The target is a carrier domain-containing protein from Sorangium; the chain shown may be one domain of it. In carrier domains generally, a conserved serine carries the phosphopantetheine arm that holds the cargo.

Target sequence: MKVRTKADVWRCVLETVEELMEDLDQEPGELTPDLTLMGDLGIKSMDVIHLILLLKDRIGRSLTYKDVFGEEQQPPGDLSLAQLSDLVCRGLRITA

The site is a helical face with two characters. Glu19, Glu22, Asp23 and Asp25 form an acidic stretch at one side, joined by Asp47 and Asp57 further along. Between them lies a greasier surface made by Met46, Ile49, Leu53 and Leu54, with Lys56 close by. A loop region containing Tyr65, Lys66, Phe69, Gly70 and Pro75 borders it, and Ser45 offers a polar contact point.

The binder is an 81-residue minibinder that meets this site with its helices 1 and 3.

Starting binder: SARERRRQAFFVLRRAQEELNEALKTRPPESQDELARLLSEIVERVAAAQGVPLEDVREPLREARVYLILRYFFGPAAARQ

Predicted starting complex, target first:
Amino acid sequence: MKVRTKADVWRCVLETVEELMEDLDQEPGELTPDLTLMGDLGIKSMDVIHLILLLKDRIGRSLTYKDVFGEEQQPPGDLSLAQLSDLVCRGLRITA
Amino acid sequence: SARERRRQAFFVLRRAQEELNEALKTRPPESQDELARLLSEIVERVAAAQGVPLEDVREPLREARVYLILRYFFGPAAARQ
């Protein structure tokens, strides 16, 4: 799948979260934009690394933790799926 | 399969983080280099114990180091200074 738009990124995020939850032997239910990674989905800190690398493989473009979360000296707090999608768009320089 | 090898590498990292967290309860790292070395030592041992080639954990480990350094030395409380 070619990833060119924000909608493409959102679809990839959803599919990747489903894949991650399957790898963790968990059933996420319906994934909506307002669900949070840690608070709602119970994703642990190392699972975020897992998620980013699964996204990289699905999108077929280089994507690192720093690309998504920036080079700030502090880790991000909990994020919604919509916020994660926006950060991935930024990391891929996708604006449309 | 490539997916299964990546999945195994991430289970190595999950176990390594659990062991790292236990180690840090009694001896917090004094530097970023010490944390990075401790993490790498634990990952190498866990990978060997689980039969996962070190090549398969190299990329995940690189990303985990960035995250863990930020978490343990530059967490939200430090940013409020």
């Amino acid at each position: 799948m070619k990833v060119r738009t924000k909608a493409d990124v959102w679809r990839c995020v959803l599919e990747t979260v489903e894949e991650l939850m399957e790898d963790l032997d968990q059933e996420p239910g319906e994934l909506t934009p307002d669900l949070t990674l840690m608070g709602d989905l119970g994703i642990k800190s190392m699972d975020v690394i897992h998620l980013i690398l699964l996204l990289k493989d699905r999108i077929g473009r280089s994507l690192t933790y720093k690309d998504v979360f920036g080079e700030e000296q502090q880790p991000p707090g909990d994020l919604s799926l919509a916020q994660l999608s926006d950060l991935v768009c930024r990391g891929l320089r996708i604006t449309a | 399969s490539a997916r299964e090898r990546r999945r195994q590498a991430f289970f190595v990292l999950r176990r390594a983080q659990e062991e790292l967290n236990e180690a840090l309860k009694t001896r917090p790292p004094e530097s970023q280099d010490e944390l990075a070395r401790l993490l790498s030592e634990i990952v190498e041992r866990v990978a060997a114990a689980q039969g996962v080639p070190l090549e398969d954990v190299r990329e995940p480990l690189r990303e985990a180091r960035v995250y863990l350094i930020l978490r343990y030395f530059f967490g939200p409380a430090a940013a409020r200074q």

In the starting model, binder residues Arg3, Arg6, Arg7 and Arg14 on helix 1 faced target acids, while Phe10 and Leu13 covered nonpolar residues. On helix 3, Glu59 paired with Lys56, and Tyr67 lay over Ser45, Ile49 and Tyr65. No binding was measured for this work: the structures and the effects described are all predictions. Each variant was compared with the reference, meaning the best-ranked design at that point.

## Variant 1: Arg71Trp

The mutation Arg71Trp fell near the end of helix 3, where the binder's arginine hydrogen-bonded to the target's Ser45. It was predicted to weaken binding, so the starting design remained the reference. The tryptophan packed against Met38, Pro75 and Gly77 instead, and neighboring Leu70 picked up contacts with Tyr65 and Pro75. This added packing did not make up the difference; the lost hydrogen bond to Ser45 may be part of the reason.

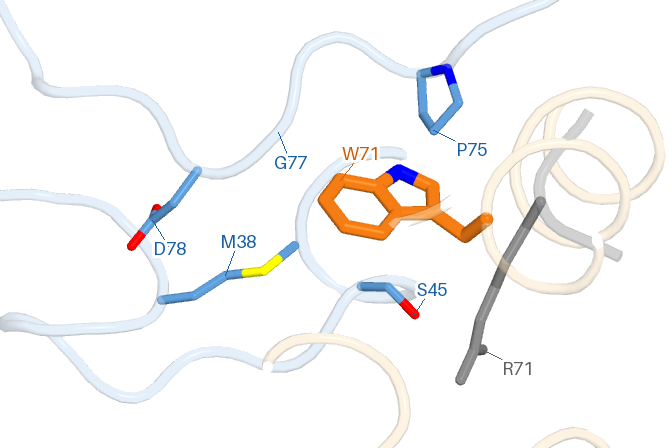
Close-up of Arg71Trp with target residues Met38, Ser45, Pro75, Gly77 and Asp78 drawn; the old side chain is gray, the new one orange and the target's residues blue. In every panel, a dashed line is a polar contact in that particular model; a bond that most other predictions lack is treated as absent in the text.

## Variant 2: Tyr67Arg

Tyr67 sat mid-interface on helix 3, hydrogen-bonded to the target's Ser45 and packed against Ser45, Ile49 and Tyr65. The mutation Tyr67Arg replaced its aromatic ring with a long, charged chain. The predicted effect was strongly negative, and the tyrosine stayed. The model did not place the arginine with confidence, so its contacts cannot be read. A plausible reason is that a charged group suits this partly nonpolar patch poorly.

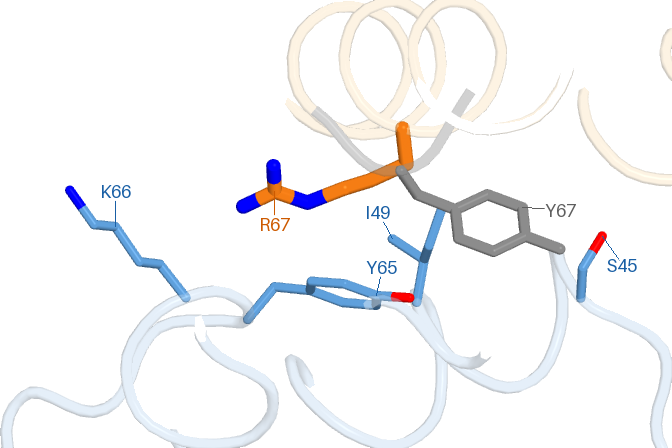
Close-up of Tyr67Arg with target residues Ser45, Ile49, Tyr65 and Lys66 drawn.

## Variant 3: Glu59Ala

At the start of the binder's interface on helix 3, Glu59 formed a salt bridge with the target's Lys56 and packed against Leu53. The mutation Glu59Ala cut the side chain back to a methyl group. This variant ranked worse than the reference, which was kept. The alanine reached no target residue consistently, although Leu70 gained a contact with Tyr65. Losing the negative charge opposite Lys56 probably contributed.

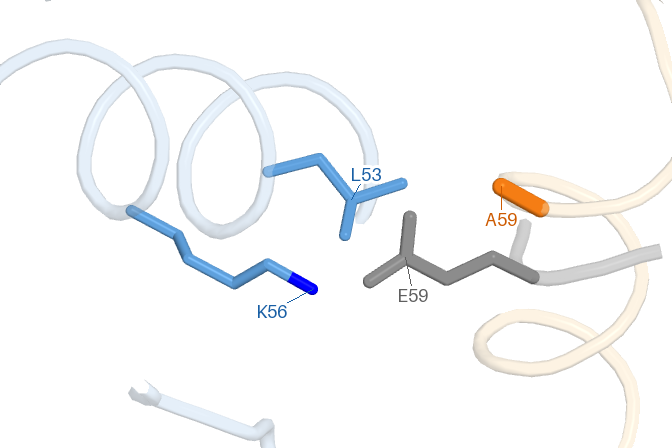
Close-up of Glu59Ala with target residues Leu53 and Lys56 drawn.

## Variant 4: Arg6His

Arg6, on helix 1, made a salt bridge with the target's Asp57, though the like-charged Lys56 was also near. The mutation was Arg6His. Binding was predicted to weaken, and Arg6 was retained. The histidine still hydrogen-bonded to Asp57 and packed against it, while the binder's Glu63 lost its contact with Leu53. Histidine is mostly uncharged at neutral pH, so a weaker attraction to the acid is a likely cause.

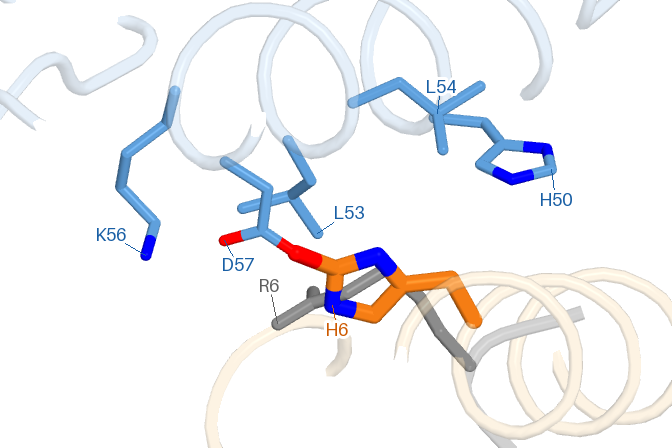
Close-up of Arg6His with target residues His50, Leu53, Leu54, Lys56 and Asp57 drawn.

## Variant 5: Leu13Met

Leu13 lay on the inward side of helix 1, against the target's Met46. The mutation Leu13Met exchanged one nonpolar side chain for another that is unbranched and more flexible. The variant ranked better, and Leu13Met was carried into the new reference. The methionine also packed against Met46. Elsewhere, Glu63 gained a contact with Ile49, while Leu68 lost Met46 and Phe74 lost Gln73. These contacts do not clearly explain the gain, though a more adaptable nonpolar chain may fit better against Met46.

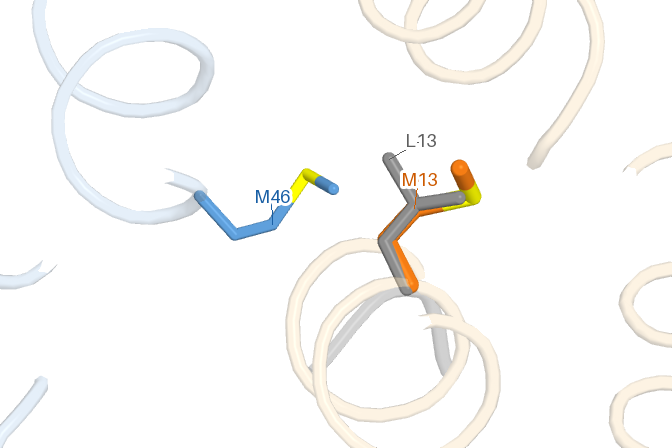
Close-up of Leu13Met with target residue Met46 drawn.

## Variant 6: Arg7His

With Met13 in place, Arg7 on helix 1 formed a salt bridge with the target's Asp25, packed against Asp23 and used its side chain to hydrogen-bond to Asp23's backbone. The mutation Arg7His was tested here. Its predicted effect on binding was negative, leaving the reference as it was. Histidine kept only the packing against Asp23. Having neither the salt bridge nor a hydrogen bond in this acidic corner may account for the drop.

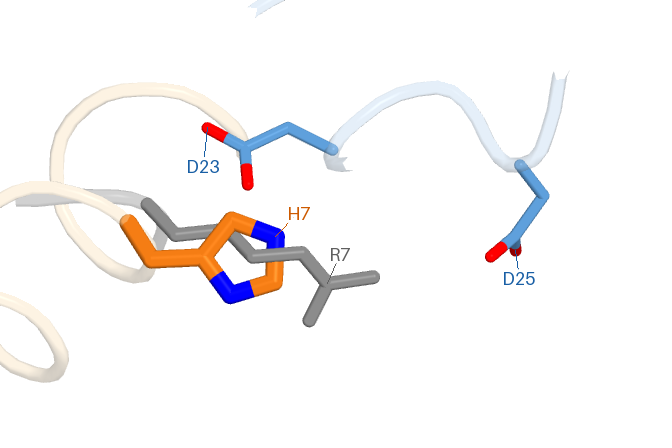
Close-up of Arg7His with target residues Asp23 and Asp25 drawn.

## Variant 7: Tyr67Arg

Tyr67Arg was tried again, now beside Met13. In this reference the tyrosine hydrogen-bonded to Ser45 and packed against Ser45, Ile49, Tyr65 and Pro75 of the target. The variant again ranked worse and was not adopted. This time the arginine was placed: it kept the hydrogen bond to Ser45 and touched Ile49 and Tyr65, but lost the packing on Ser45 and Pro75. The hydrogen bond alone evidently did not rescue the prediction, which fits the idea that a charge is poorly suited here.

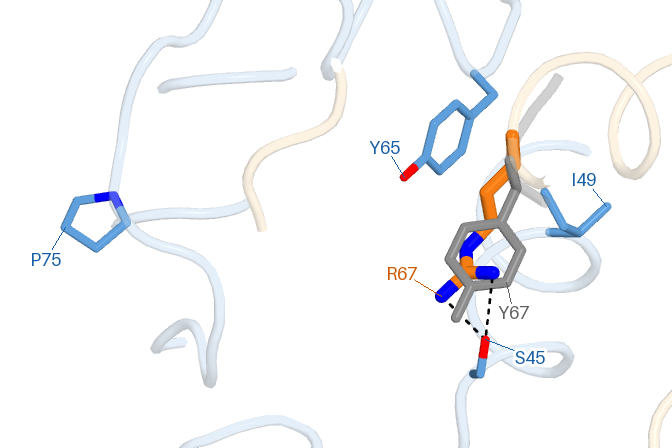
Close-up of Tyr67Arg with target residues Ser45, Ile49, Tyr65 and Pro75 drawn.

## Variant 8: Pro60Phe

Pro60, next to Glu59 on helix 3, packed its compact ring against the target's Leu53. The mutation Pro60Phe brought in a much larger aromatic side chain. Binding was predicted to weaken greatly, so the proline remained. The phenylalanine had no reliable modelled position, and contacts therefore cannot explain the result. Its size may simply be too great for the space beside Leu53.

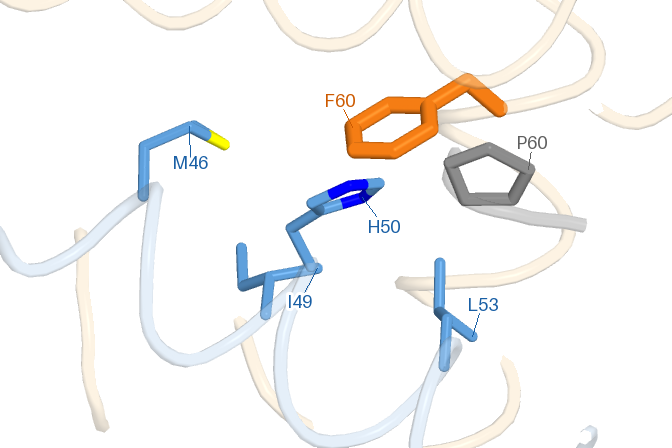
Close-up of Pro60Phe with target residues Met46, Ile49, His50 and Leu53 drawn.

## Variant 9: Ala2Glu and Gln17Glu

Two mutations on helix 1 were made together. Ala2Glu changed a residue near the binder's first turn that had no steady target contact; Gln17Glu changed one that hydrogen-bonded to Ser45 and packed against Met46. The pair was predicted to strengthen binding, and both mutations entered the reference. Glu17 kept both of the glutamine's contacts, Glu2 still made none, and Tyr67 gained packing on Met46. The contacts do not account for the improvement, nor can it be assigned to either mutation.

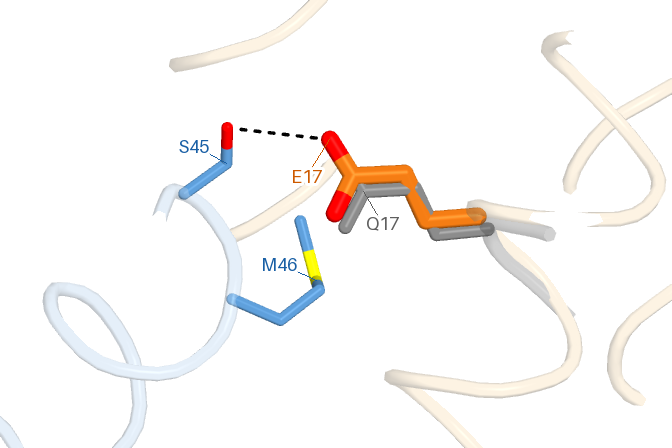
Close-up of Gln17Glu with target residues Ser45 and Met46 drawn.

## Variant 10: Tyr67Arg

The updated reference, with Glu2, Met13 and Glu17, gave Tyr67Arg another test. Tyr67 now hydrogen-bonded to the target's Ser45 and packed against Ser45, Met46 and Tyr65. The variant ranked much worse, and tyrosine was kept. Arginine held the hydrogen bond and touched Ser45, Ile49 and Tyr65, but not Met46; Glu63 also lost Leu53. Once more, the likeliest reason is the cost of placing a charge against a partly nonpolar surface.

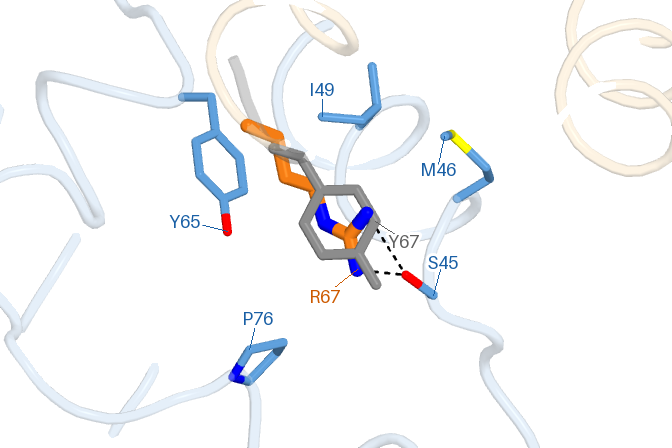
Close-up of Tyr67Arg with target residues Ser45, Met46, Ile49, Tyr65 and Pro76 drawn.

## Variant 11: Tyr67Leu

The same tyrosine, with the same contacts to Ser45, Met46 and Tyr65, was next replaced by a smaller nonpolar residue: Tyr67Leu. Predicted binding was about level with the reference, which was not changed. Leucine packed against Ser45, Ile49 and Tyr65 without the hydrogen bond. Arg71 gained one to Ser45 while Glu17 lost its own, and Phe10 exchanged Ile49 and Leu53 for Asp47. An uncharged, nonpolar side chain may be enough to hold this position.

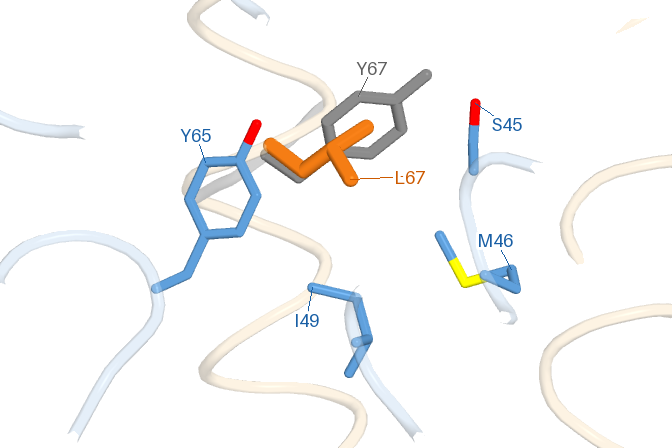
Close-up of Tyr67Leu with target residues Ser45, Met46, Ile49 and Tyr65 drawn.

## Variant 12: Glu17Arg and Glu59Gln

This variant joined Glu17Arg on helix 1 to Glu59Gln on helix 3. Glu17 had hydrogen-bonded to Ser45 and packed against Met46; Glu59 had its salt bridge with Lys56 and its packing on Leu53. The predicted effect was strongly negative, and neither mutation was kept. Neither new side chain was confidently placed, so the separate contributions are unknown. Both changes removed a negative charge, and the loss of the one facing Lys56 may have mattered.

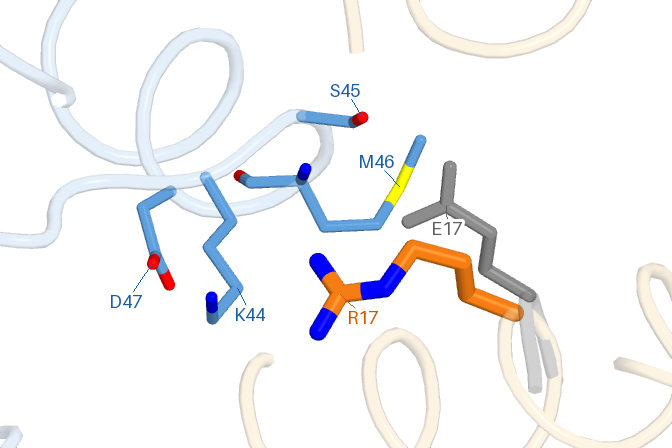
Close-up of Glu17Arg, with the variant laid onto the earlier design's pose and target residues Lys44, Ser45, Met46 and Asp47 drawn.

## Variant 13: Glu59Trp

Glu59, still bridged to the target's Lys56 and resting on Leu53, was changed alone to a large aromatic residue: Glu59Trp. The variant ranked worse, so the glutamate stayed. Tryptophan packed against Ile52, Leu53 and Lys56, a broader contact than before. However, Arg3 lost its salt bridge with Glu19, Arg6 lost Asp57 and Pro60 lost Leu53. Extra nonpolar contact probably did not repay the lost charge pairing.

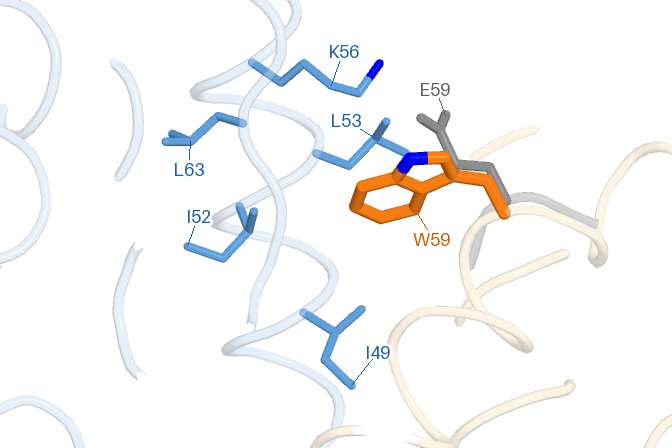
Close-up of Glu59Trp with target residues Ile49, Ile52, Leu53, Lys56 and Leu63 drawn.

## Variant 14: Arg7Asn

Arg7 still joined Asp25 by a salt bridge, packed against Asp23 and hydrogen-bonded to that residue's backbone. The mutation Arg7Asn put a shorter, neutral but polar side chain there. It was predicted to bind about as well as the reference, and arginine was retained. Asparagine hydrogen-bonded to Asp23 and packed against it; Tyr67 gained Ile49, while Arg3 lost its salt bridge with Glu19. The hydrogen bond to Asp23 may have offset the missing charge.

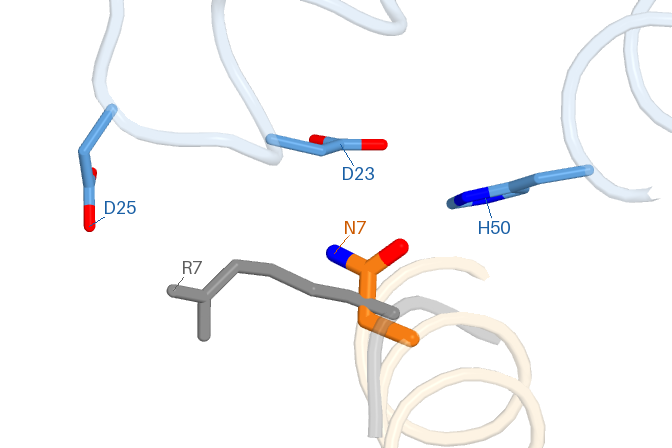
Close-up of Arg7Asn with target residues Asp23, Asp25 and His50 drawn.

## Variant 15: Arg71Lys

In the current reference, Arg71 no longer hydrogen-bonded to Ser45 and made only a marginal contact with the target's Pro75. The mutation Arg71Lys preserved its positive charge. No meaningful change in binding was predicted, and the arginine stayed. Lysine met Pro75 just as lightly, while Phe10 swapped Leu53 for Met46. So small a change in charge and contact would be expected to matter little.

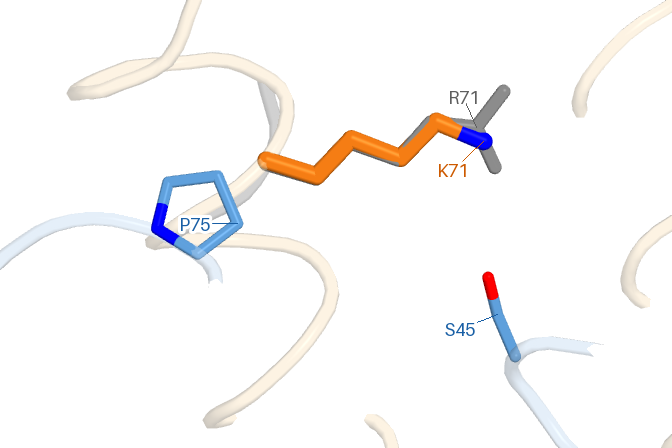
Close-up of Arg71Lys with target residues Ser45 and Pro75 drawn.

## Variant 16: Arg7Glu and Arg71Glu

Arg7Glu and Arg71Glu reversed two charges at once. Arg7 had its bonds to Asp23 and Asp25, whereas Arg71 only grazed Pro75. The combination ranked much worse, and both arginines were kept. Glu7 now lay near the like-charged Glu19 and Asp23, and Glu71 made the same slight contact as before. Arg3 lost its salt bridge with Glu22, and Glu17 its hydrogen bond to Ser45. Repulsion around Glu7 is a reasonable explanation, but the pair does not separate the two effects.

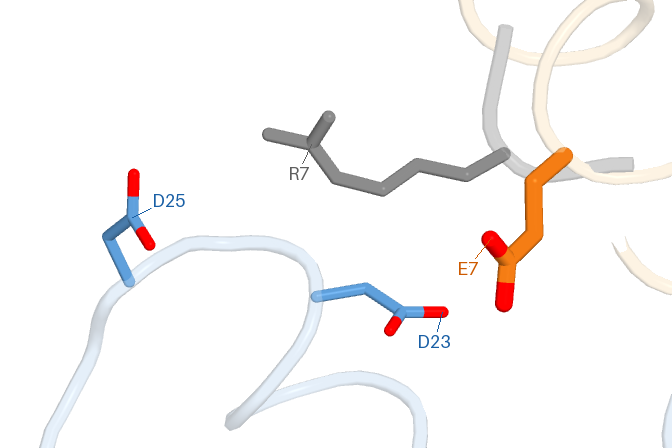
Close-up of Arg7Glu with target residues Asp23 and Asp25 drawn.

## Variant 17: Arg6Gln and Arg7Glu

Here Arg6Gln accompanied Arg7Glu on helix 1. Arg6 had salt bridges with Glu19 and Asp57 and packed against Leu54; Arg7 engaged Asp23 and Asp25. Together the mutations were predicted to weaken binding, and neither was adopted. Gln6 packed against His50, while Glu7 packed against Asp23 despite their like charges. Removing positive charge from an acidic surface probably hurt, though the share of each mutation is unresolved.

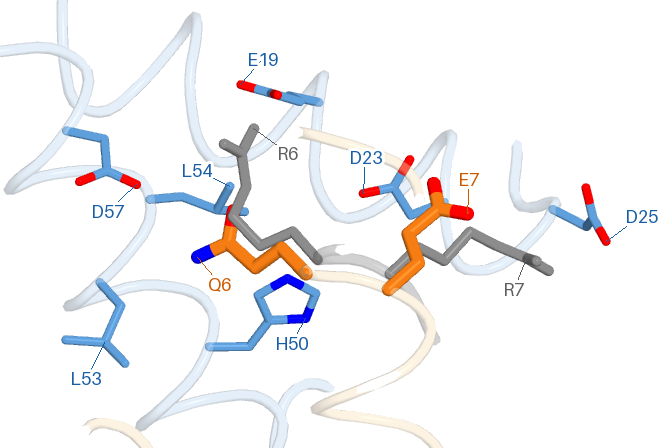
Close-up of Arg6Gln and Arg7Glu with target residues Glu19, Asp23, Asp25, His50, Leu53, Leu54 and Asp57 drawn.

## Variant 18: Leu70Gln

Leu70, on helix 3 beside the target's loop, packed only against Gln73. The mutation Leu70Gln gave it a polar side chain. The variant ranked better, and Leu70Gln joined the reference. Gln70 hydrogen-bonded to Tyr65 and to the backbone of Phe69 and Gly70, and packed against Tyr65 and Pro75. Val66 also gained Tyr65 and Glu71, and Leu68 gained Met46. The new hydrogen bonds to this polar loop are the likely reason.

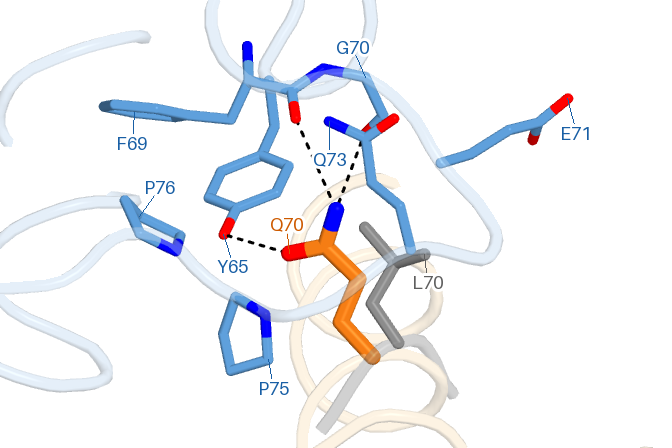
Close-up of Leu70Gln with target residues Tyr65, Phe69, Gly70, Glu71, Gln73, Pro75 and Pro76 drawn.

## The best design

The last reference was the best design overall, carrying Ala2Glu, Leu13Met, Gln17Glu and Leu70Gln. It was predicted to bind far better than the starting design.

Final binder: SERERRRQAFFVMRRAEEELNEALKTRPPESQDELARLLSEIVERVAAAQGVPLEDVREPLREARVYLIQRYFFGPAAARQ

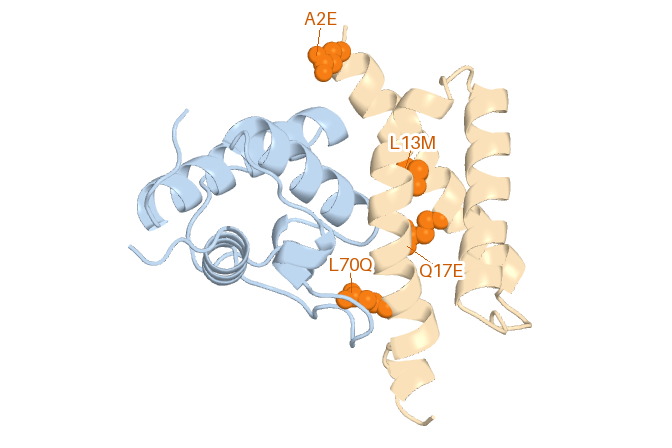
The whole final complex, with the target pale blue, the binder pale orange and the side chains that differ from the start shown as orange spheres.

## What this target wants from a binder

The predictions favor positive charge on helix 1 opposite the target's acids. Arginine at position 6 outranked histidine, and the variant with glutamine there also did worse, though Arg7Glu came with it. At position 7, arginine and asparagine were about equal, histidine was poorer, and glutamate appeared only in weaker pairs.

On helix 3, position 59 favors a glutamate facing Lys56: alanine and tryptophan both ranked worse, and glutamine was tested only alongside Glu17Arg. Position 60 favors compact proline over bulky phenylalanine beside Leu53.

The central surface favors nonpolar or aromatic side chains. Methionine outranked leucine at position 13 against Met46. Tyrosine and leucine were nearly equal at position 67, while arginine ranked worse in every background tried. Glutamate at position 17 is compatible with Ser45 and Met46, but its own benefit is unproven because it arrived with Ala2Glu.

Near the loop, position 70 favors glutamine, which can hydrogen-bond around Tyr65, Phe69 and Gly70. Position 71 tolerates arginine or lysine; tryptophan ranked worse in the starting design, and glutamate was tested only with Arg7Glu.

The predictions therefore advise against acids facing Asp23, a charged arginine at position 67, and extra bulk that costs a salt bridge or crowds Leu53.